Client: What is the starting design, and how does it sit?

Consultant: It is an antibody Fv against a DUF3231 family protein from Bacillus. Structures and the effects of mutations are computed predictions, not measurements.

Target: MLHYGEVFDIWSYLLAAQGAIASHQVFMNHTGDEDLKKFLESLIENDINSEIEELKTLLKVNGVALPPAPPERPVASIEDIPPGARINDAEIAAAVATGLAAGLVTCSQVMG

Starting design: VH: DVQLQESGPSLVKPSQTLSLTCSVTGDSKSSGFRSWIRKFPGNRLEYMGYVVYAGFTYYNPSLKSRISITRDTSKNQYYLDLNSVTTEDTATYYCANYKLKYWGQGTLVTVSA VL: DIVLTQSPATLSVTPGNSVSLSCRASQSIRFKLHWYQQKSHESPRLLIKYALILNSGIPSRFRGRGRGTRFRLSINSVETEDFGMYFCQQDTQSPRTFGGGTKLEIK

Predicted complex (target, then binder):
Amino acid sequence: MLHYGEVFDIWSYLLAAQGAIASHQVFMNHTGDEDLKKFLESLIENDINSEIEELKTLLKVNGVALPPAPPERPVASIEDIPPGARINDAEIAAAVATGLAAGLVTCSQVMG
Amino acid sequence: DVQLQESGPSLVKPSQTLSLTCSVTGDSKSSGFRSWIRKFPGNRLEYMGYVVYAGFTYYNPSLKSRISITRDTSKNQYYLDLNSVTTEDTATYYCANYKLKYWGQGTLVTVSA
Amino acid sequence: DIVLTQSPATLSVTPGNSVSLSCRASQSIRFKLHWYQQKSHESPRLLIKYALILNSGIPSRFRGRGRGTRFRLSINSVETEDFGMYFCQQDTQSPRTFGGGTKLEIK
């Protein structure tokens, strides 16, 4: 049985993790680097989703309603993104490192 | 599930570079993070750093000037280099996945004259 | 760095009795604490994920509790196979750190 503080910590983390999936799907649309795209896809499918499913199960078993998830972002090519709205690979790497530092998945801290 | 195995010399002289290889086989559904962890005599564990498939690295600041973690994706191998070792670097070295669920068997490296 | 302080350093117990091991963090790590068991000449074995979730294949006599800065691992009715070292580990903030360990030994 979960206590209310445990519920809040897990619920709020799950909300953030689901938002991170949407953000990383956007990053996949912005990069032309196939290795970076494959890494982002694997991070979502194998690390973030796995953590989310375990936490969802824990909440469900304890009778706790799940937080809302944002809609998935459709696949798009970089050509469909106006130049002023594009994010480059360095910006993607920094954003991923920031999200990972916030505790979703610990990744590169090369930038410090 | 993924299988990890460490290899390299078991004895290194002070001031030399300790070089180890992590060979990865089995299910490759993880994100390609590979971590290095060491266990000192006396049971103290230290997280050393990781490399990801895309090439990004993280190094524990305590080791930053001496450590390098690299990979060869065609061989599915990941490498640890620790420069300028001393006897205080004597430890059992492990490679593991990011979540530290899958660990290699570990390899004892002794640093001795 | 986040320091994890485990207590006691050594815990002697007769099989069949229950025990509780402590891990305290120097600052809040919310629920991102994990527990490992390491027996002699073996690699660490993941027991508990995210303070609370039993890893697949781990007996139900193991239970994790806690959040924030204070965490406990409980073993209900200790079996002879449970003796060994126990470590907590956090991954809320880099570098990831481990506690100093608790040795569980036969009384």

Numbering is sequential along each chain. The heavy chain covers a hydrophobic patch, with heavy Phe33, Val52 and Ala54 against target Phe39. Light Phe31 lies on target Asp9, Ile10, Tyr13 and Leu55. Between them runs an acidic strip: target Asp47 hydrogen-bonds to heavy Ser31, while target Glu51 and Glu54 form salt bridges with heavy Lys99 and light Lys49, respectively. This is our first template, the best design so far, on which each new design is built and judged.

Client: What does heavy Ser30Thr + Val52Phe do?

Consultant: It is predicted to be tolerated, so the template stays. In CDR-H2, the larger Phe52 reaches beyond target Phe39 to Ala93, Val96 and Ala97. However, the pose shifts and heavy Thr30 loses serine's backbone hydrogen bond to target Ser42, so gains and losses may cancel.

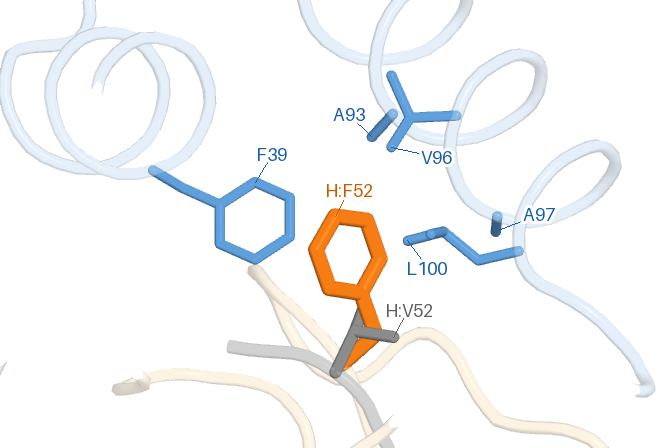
Heavy Val52Phe near target Phe39, Val96 and Ala97, with the old binder laid onto the new pose, the old side chain gray, the new one orange and target residues blue. The close-ups each come from a single predicted structure, whose polar contacts are dashed; only those that persist from model to model count as bonds in the text.

Client: And light Phe31Tyr + Ser94Asn?

Consultant: This too is predicted to be tolerated. In a shifted pose, the more polar CDR-L1 ring keeps target Asp9 and Tyr13 but leaves the hydrophobic Ile10 and Leu55. Light 94, in CDR-L3, only grazes the target with either side chain.

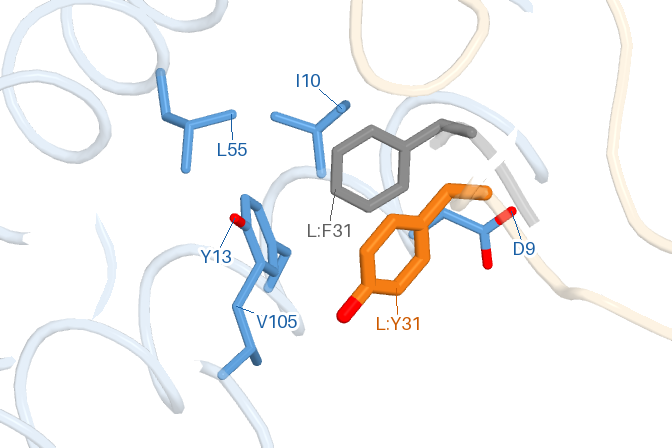
Light Phe31Tyr beside target Asp9, Ile10, Tyr13 and Leu55.

Client: How about heavy Ser31Asp + Thr57Leu?

Consultant: The prediction is that the pair is tolerated. In CDR-H1, Asp31 trades the hydrogen bond to target Asp47 for a close approach of like charges, which normally repel. Heavy 57 has no lasting contact either way. New packing by heavy Tyr53 and Phe56 in the shifted pose may compensate.

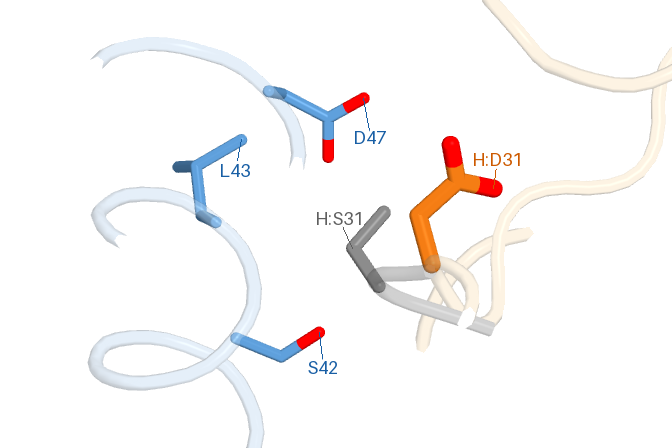
Heavy Ser31Asp near target Ser42, Leu43 and Asp47.

Client: Heavy Phe33Trp + Tyr98Asp?

Consultant: These are predicted to be tolerated, with no net gain. The bulkier Trp33 moves from target Phe39, Leu43 and Cys107 to Leu100 as the pose shifts. In CDR-H3, Asp98 gives up tyrosine's hold on target Thr106 and sits near the like-charged Asp47. The contacts don't explain why this costs nothing overall.

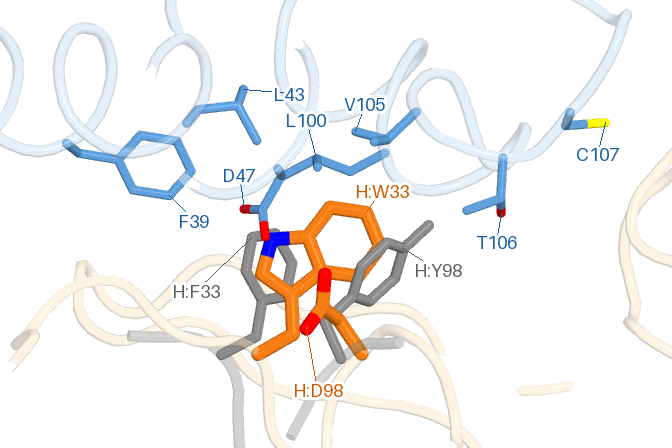
Heavy Phe33Trp + Tyr98Asp among target Phe39, Asp47, Leu100 and Thr106.

Client: What about heavy Val52Ile + Phe56Thr + Tyr58Asn with light Arg96Asn?

Consultant: All four together are predicted to be tolerated. Heavy Ile52 stays on target Phe39, and the smaller heavy Thr56 meets target Ala97 instead of Ala93 as the binder resettles. Heavy 58 and light 96 have little contact to lose. The starting design remains the template.

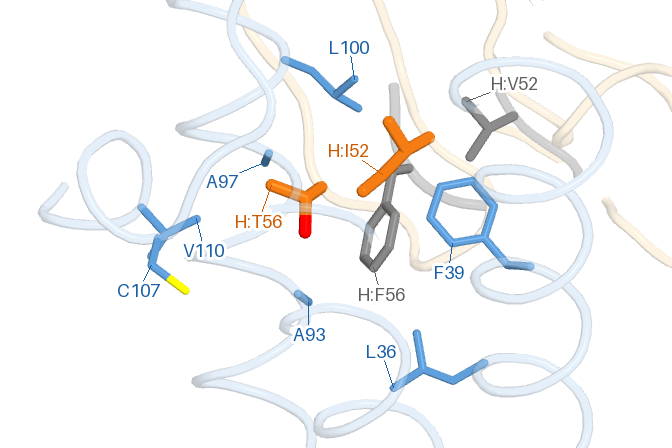
Heavy Phe56Thr + Val52Ile near target Phe39, Ala93 and Ala97.

Client: Heavy Ser30Thr + Phe33Ile with light Arg30Phe + Ser94Gln?

Consultant: This combination is predicted to be advantageous and becomes the template. The pose shifts, with heavy Ile33 against target Phe39 and Leu100, a natural setting for a branched hydrophobic residue. Heavy Thr30 keeps the backbone bond to target Ser42. Light Phe30 swaps arginine's hydrogen bonds to target Asp9 and Ser12 for packing on Cys107, and the longer light Gln94 reaches target Ala101. Better nonpolar packing may be responsible, but no single mutation can be credited.

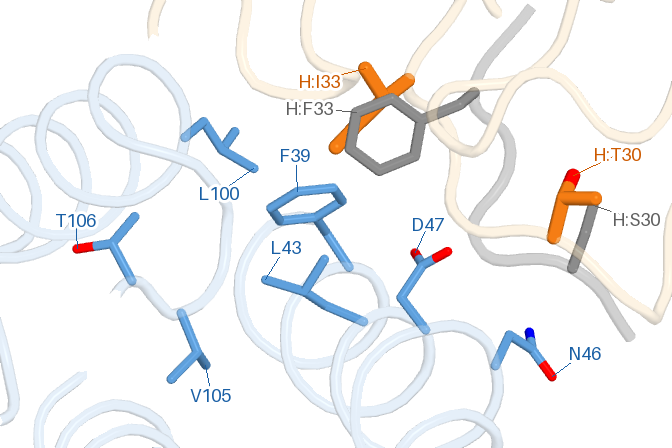
Heavy Phe33Ile + Ser30Thr near target Phe39, Leu43 and Leu100.

Client: What happens with heavy Ser31His + light Lys32Thr?

Consultant: That is predicted to be damaging. Heavy Ser31 nestles against target Ser42 and Leu43 while bonding to Asp47. Histidine does neither, perhaps for lack of room, and heavy Thr30 loses its bond too. In CDR-L1, the short Thr32 loses lysine's contact with target Tyr13.

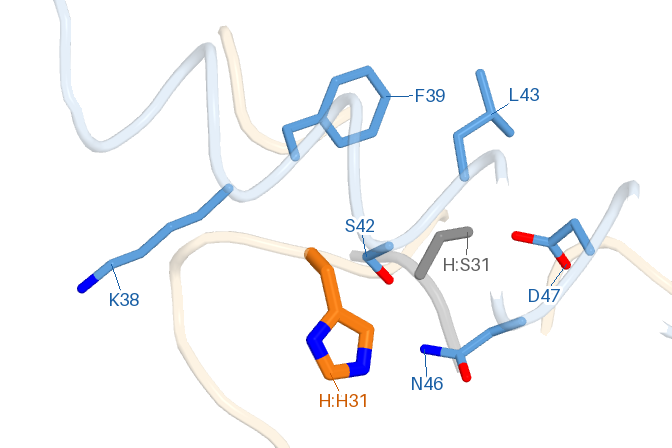
Heavy Ser31His near target Phe39, Ser42, Leu43 and Asp47.

Client: Heavy Ser28Ala + Ile33Lys + Lys99Arg with light Tyr50Thr?

Consultant: These are predicted to be severely damaging. No reliable binding arrangement emerges, so only the old contacts offer clues. Heavy Lys33 would bring charge to target Phe39 and Leu100, and light Thr50 removes the CDR-L2 tyrosine that bonds to target Glu51. Heavy Arg99 keeps the charge beside target Asp47 but changes its shape, while heavy 28 is peripheral.

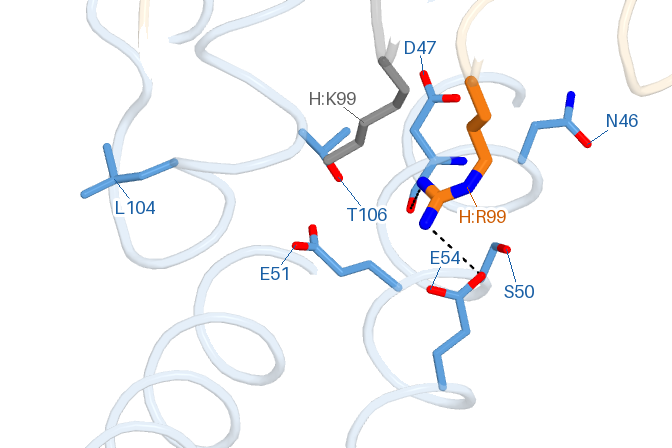
Heavy Lys99Arg with target Asp47, Glu51 and Glu54.

Client: And heavy Thr30Ser + Phe56Tyr + Tyr98Lys with light Lys49Val?

Consultant: Again the set is predicted to be severely damaging, and its placement is uncertain. Heavy 30 and 56 change conservatively. Likelier causes are removing heavy Tyr98, which in this template lies on target Leu100 and Leu104, and losing the salt bridge from light framework Lys49 to target Glu54.

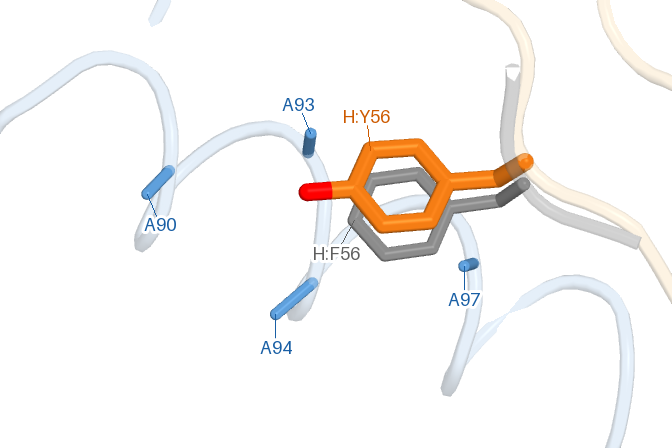
Heavy Phe56Tyr with target Ala90, Ala93, Ala94 and Ala97.

Client: Heavy Lys29Tyr + Lys99His with light Phe30Asn + Lys32Tyr?

Consultant: This design is predicted to be heavily damaging, with no dependable pose. It replaces heavy Lys99 beside target Asp47, light Lys32 on target Tyr13, and light Phe30 on target Cys107. Counting the peripheral heavy Lys29, three positive charges go, which plausibly matters against such an acidic surface.

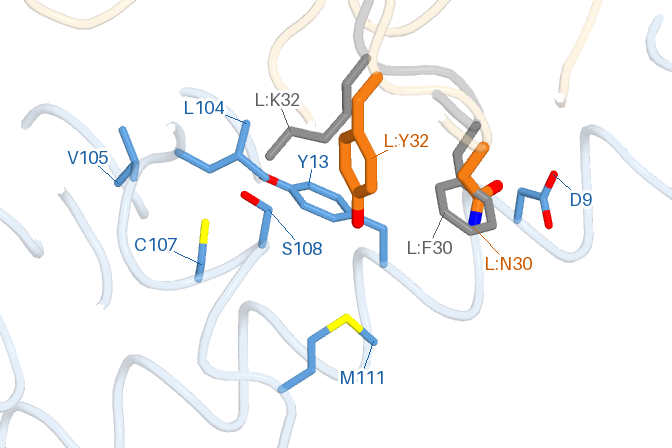
Light Lys32Tyr + Phe30Asn with target Tyr13, Val105 and Cys107.

Client: What of heavy Gly32Tyr with light Phe31Trp + Lys49Tyr + Tyr50Lys?

Consultant: They are predicted to be damaging. Heavy Tyr32 gains packing on target Phe39 and Ser42, and light Lys50 forms a salt bridge with target Glu51. But light Trp31 keeps only target Tyr13 from phenylalanine's site, and light Tyr49 reduces the Glu54 salt bridge to a hydrogen bond. Those losses apparently outweigh the gains.

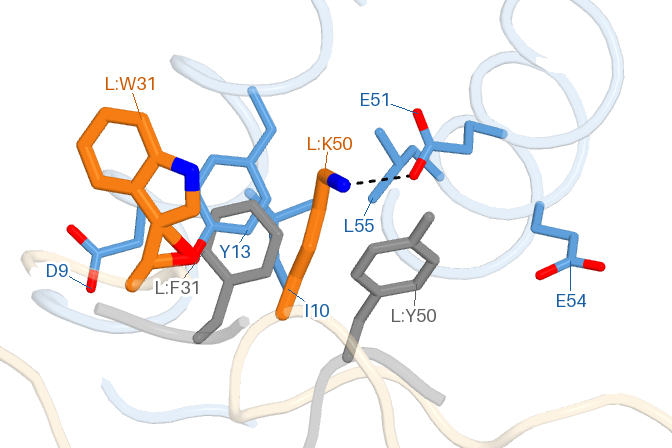
Light Phe31Trp + Tyr50Lys near target Ile10, Tyr13, Glu51 and Leu55.

Client: Light Phe31Tyr + Lys49Arg?

Consultant: The pair is predicted to be damaging. Light Tyr31 slides from target Tyr13 and Leu55 toward Glu6. Light Arg49 still touches target Glu54 but forms no salt bridge, despite its charge. Since Tyr31 is tolerated in an earlier design, suspicion leans toward Arg49, though the templates differ.

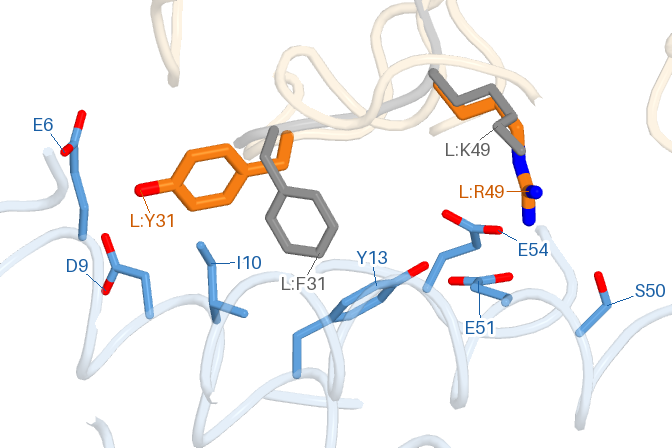
Light Phe31Tyr + Lys49Arg near target Glu6, Tyr13 and Glu54.

Client: Heavy Gly32Asp + Val52Phe?

Consultant: These are predicted to be advantageous, giving a new template. Heavy Phe52 keeps valine's contacts with target Phe39 and Leu100 and adds Val96 and Ala97, covering more of the hydrophobic patch. Heavy Asp32 only brushes target Phe39, while light Lys32 gains a bond to the target Gly103 backbone. The ring is the more visible explanation, but the first design carries it without benefit, so context probably matters.

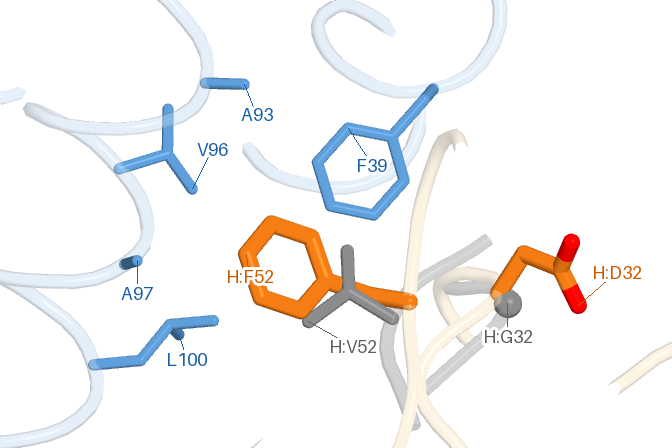
Heavy Val52Phe + Gly32Asp near target Phe39, Val96, Ala97 and Leu100.

Client: What about light Phe30Gly + Thr92Leu?

Consultant: This change is predicted to be tolerated, and the template is kept. Light 30 loses its packing, by now on target Gln109 and Met111, and light Lys32 loses its Gly103 bond. Light 92 stays marginal near target Ala102. The ring at light 30 therefore seems dispensable here.

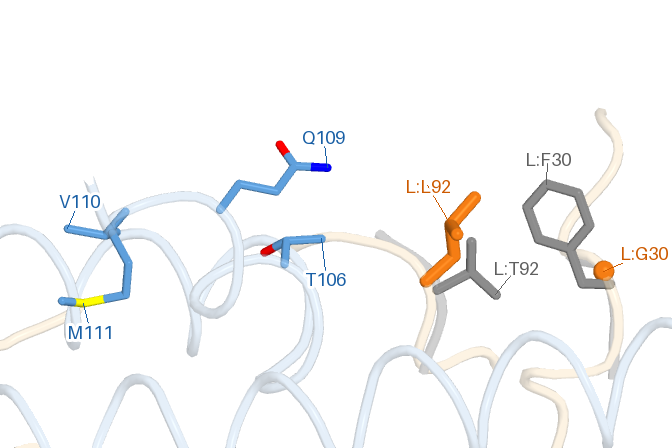
Light Phe30Gly + Thr92Leu near target Thr106, Gln109 and Met111.

Client: Heavy Thr30Val + Phe56Tyr?

Consultant: Together they are predicted to be tolerated, without improving on the template. Heavy Val30 loses the backbone bond to target Ser42, while heavy Tyr56 rests on target Ala93 just as phenylalanine does. Neither that bond nor the added hydroxyl appears decisive.

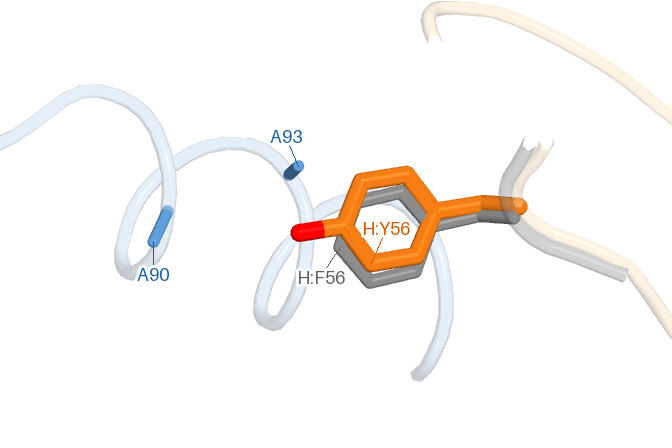
Heavy Phe56Tyr beside target Ala90 and Ala93.

Client: And heavy Ser31His + light Lys32Val?

Consultant: That pairing is predicted to be strongly damaging. Heavy His31 leaves serine's niche at target Ser42, Leu43 and Asp47 for Asp35 and Phe39. Light Val32 has no side-chain donor for the target Gly103 backbone. Heavy Tyr50 and Phe52 also come off target Leu100, suggesting that the disruption spreads.

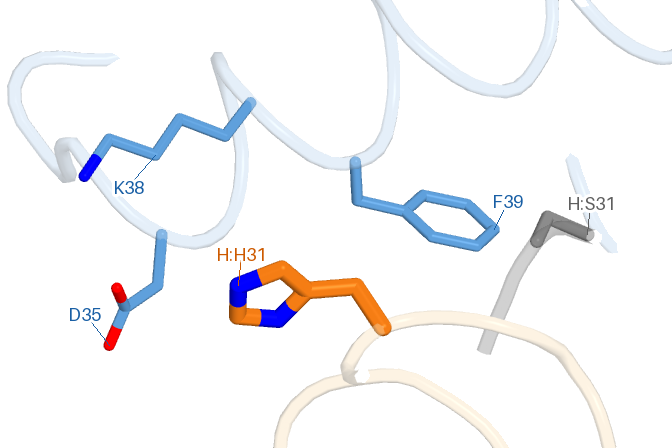
Heavy Ser31His near target Asp35, Lys38 and Phe39, with the old binder laid onto the new pose.

Client: Heavy Ser31Gln + Tyr53Arg with light Phe30Trp + Leu52Ser?

Consultant: These are predicted to be very damaging. Heavy Gln31 also loses target Asp47. Heavy Arg53 makes a salt bridge with target Asp33 but gives up tyrosine's broad packing, including Leu36, Phe39 and Ala93. Light Ser52 loses target Glu6 and Leu58, and light Trp30 moves to target Tyr13. The shifted pose pulls heavy Ile33, Tyr50 and Phe52 off target Leu100, and the new charge pair seems a poor substitute.

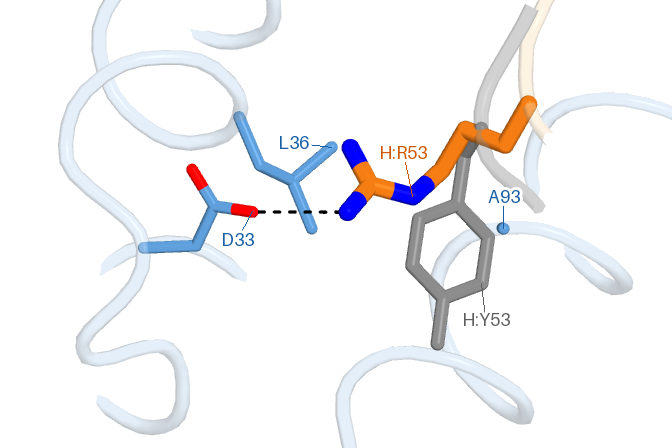
Heavy Tyr53Arg near target Asp33, Leu36 and Ala93, with the old binder laid onto the new pose.

Client: What does heavy Phe56Tyr + light Asp91Ser do?

Consultant: It is predicted to be advantageous, and both mutations enter the template. Heavy Tyr56 stays on target Ala93. In CDR-L3, Asp91 has no stable contact and Ser91 only skims target Gly103. Elsewhere, light Lys49 gains a salt bridge to target Glu51, light Tyr50 switches its hydrogen bond from Glu51 to Tyr13, and heavy Tyr98 gains target Leu104. Tyr56 brings no benefit alongside Val30, so removing a negative charge near an acidic target is the likelier cause, though it is never tested alone.

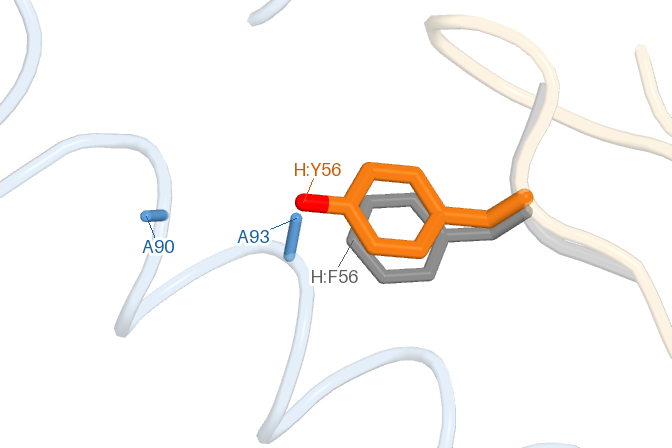
Heavy Phe56Tyr next to target Ala90 and Ala93.

Client: Which design is best overall?

Consultant: That last one, carrying heavy Ser30Thr + Gly32Asp + Phe33Ile + Val52Phe + Phe56Tyr and light Arg30Phe + Asp91Ser + Ser94Gln. Its predicted interface is far better than the starting one, though confidence in it is moderate.

Final design: VH: DVQLQESGPSLVKPSQTLSLTCSVTGDSKTSDIRSWIRKFPGNRLEYMGYVFYAGYTYYNPSLKSRISITRDTSKNQYYLDLNSVTTEDTATYYCANYKLKYWGQGTLVTVSA VL: DIVLTQSPATLSVTPGNSVSLSCRASQSIFFKLHWYQQKSHESPRLLIKYALILNSGIPSRFRGRGRGTRFRLSINSVETEDFGMYFCQQSTQQPRTFGGGTKLEIK

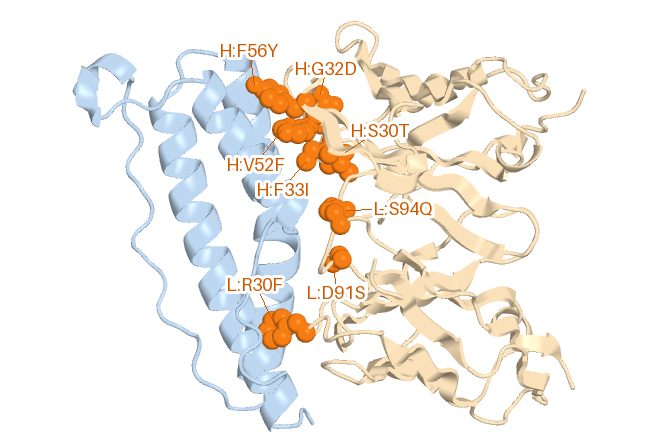
The whole final complex, with the target pale blue, the binder pale orange and side chains that differ from the start as orange spheres.

Client: So what does this target want from a binder?

Consultant: The predictions favor hydrophobic and aromatic cover over target Phe39, Ala93, Val96, Ala97 and Leu100, supplied by heavy Ile33, Tyr50, Phe52, Tyr53 and Tyr98. They favor a small residue at heavy 31, where serine bonds to target Asp47, and phenylalanine at light 31 against target Ile10 and Tyr13.

They also favor lysines at heavy 99 and light 49 for the acidic strip of target Asp47, Glu51 and Glu54, and at light 32 for the target backbone at Gly103 and Val105. Light Tyr50 spans target Tyr13 and Glu51, and light framework Arg65 and Arg67 pair with target Glu6 and Asp9. Heavy 30, heavy 56 and light 30 look more forgiving.

With the caution that mutations always come in groups, the predictions argue against bulk at heavy 31, replacing those lysines, even with arginine, and putting charge at heavy 33 or 53 on the hydrophobic patch.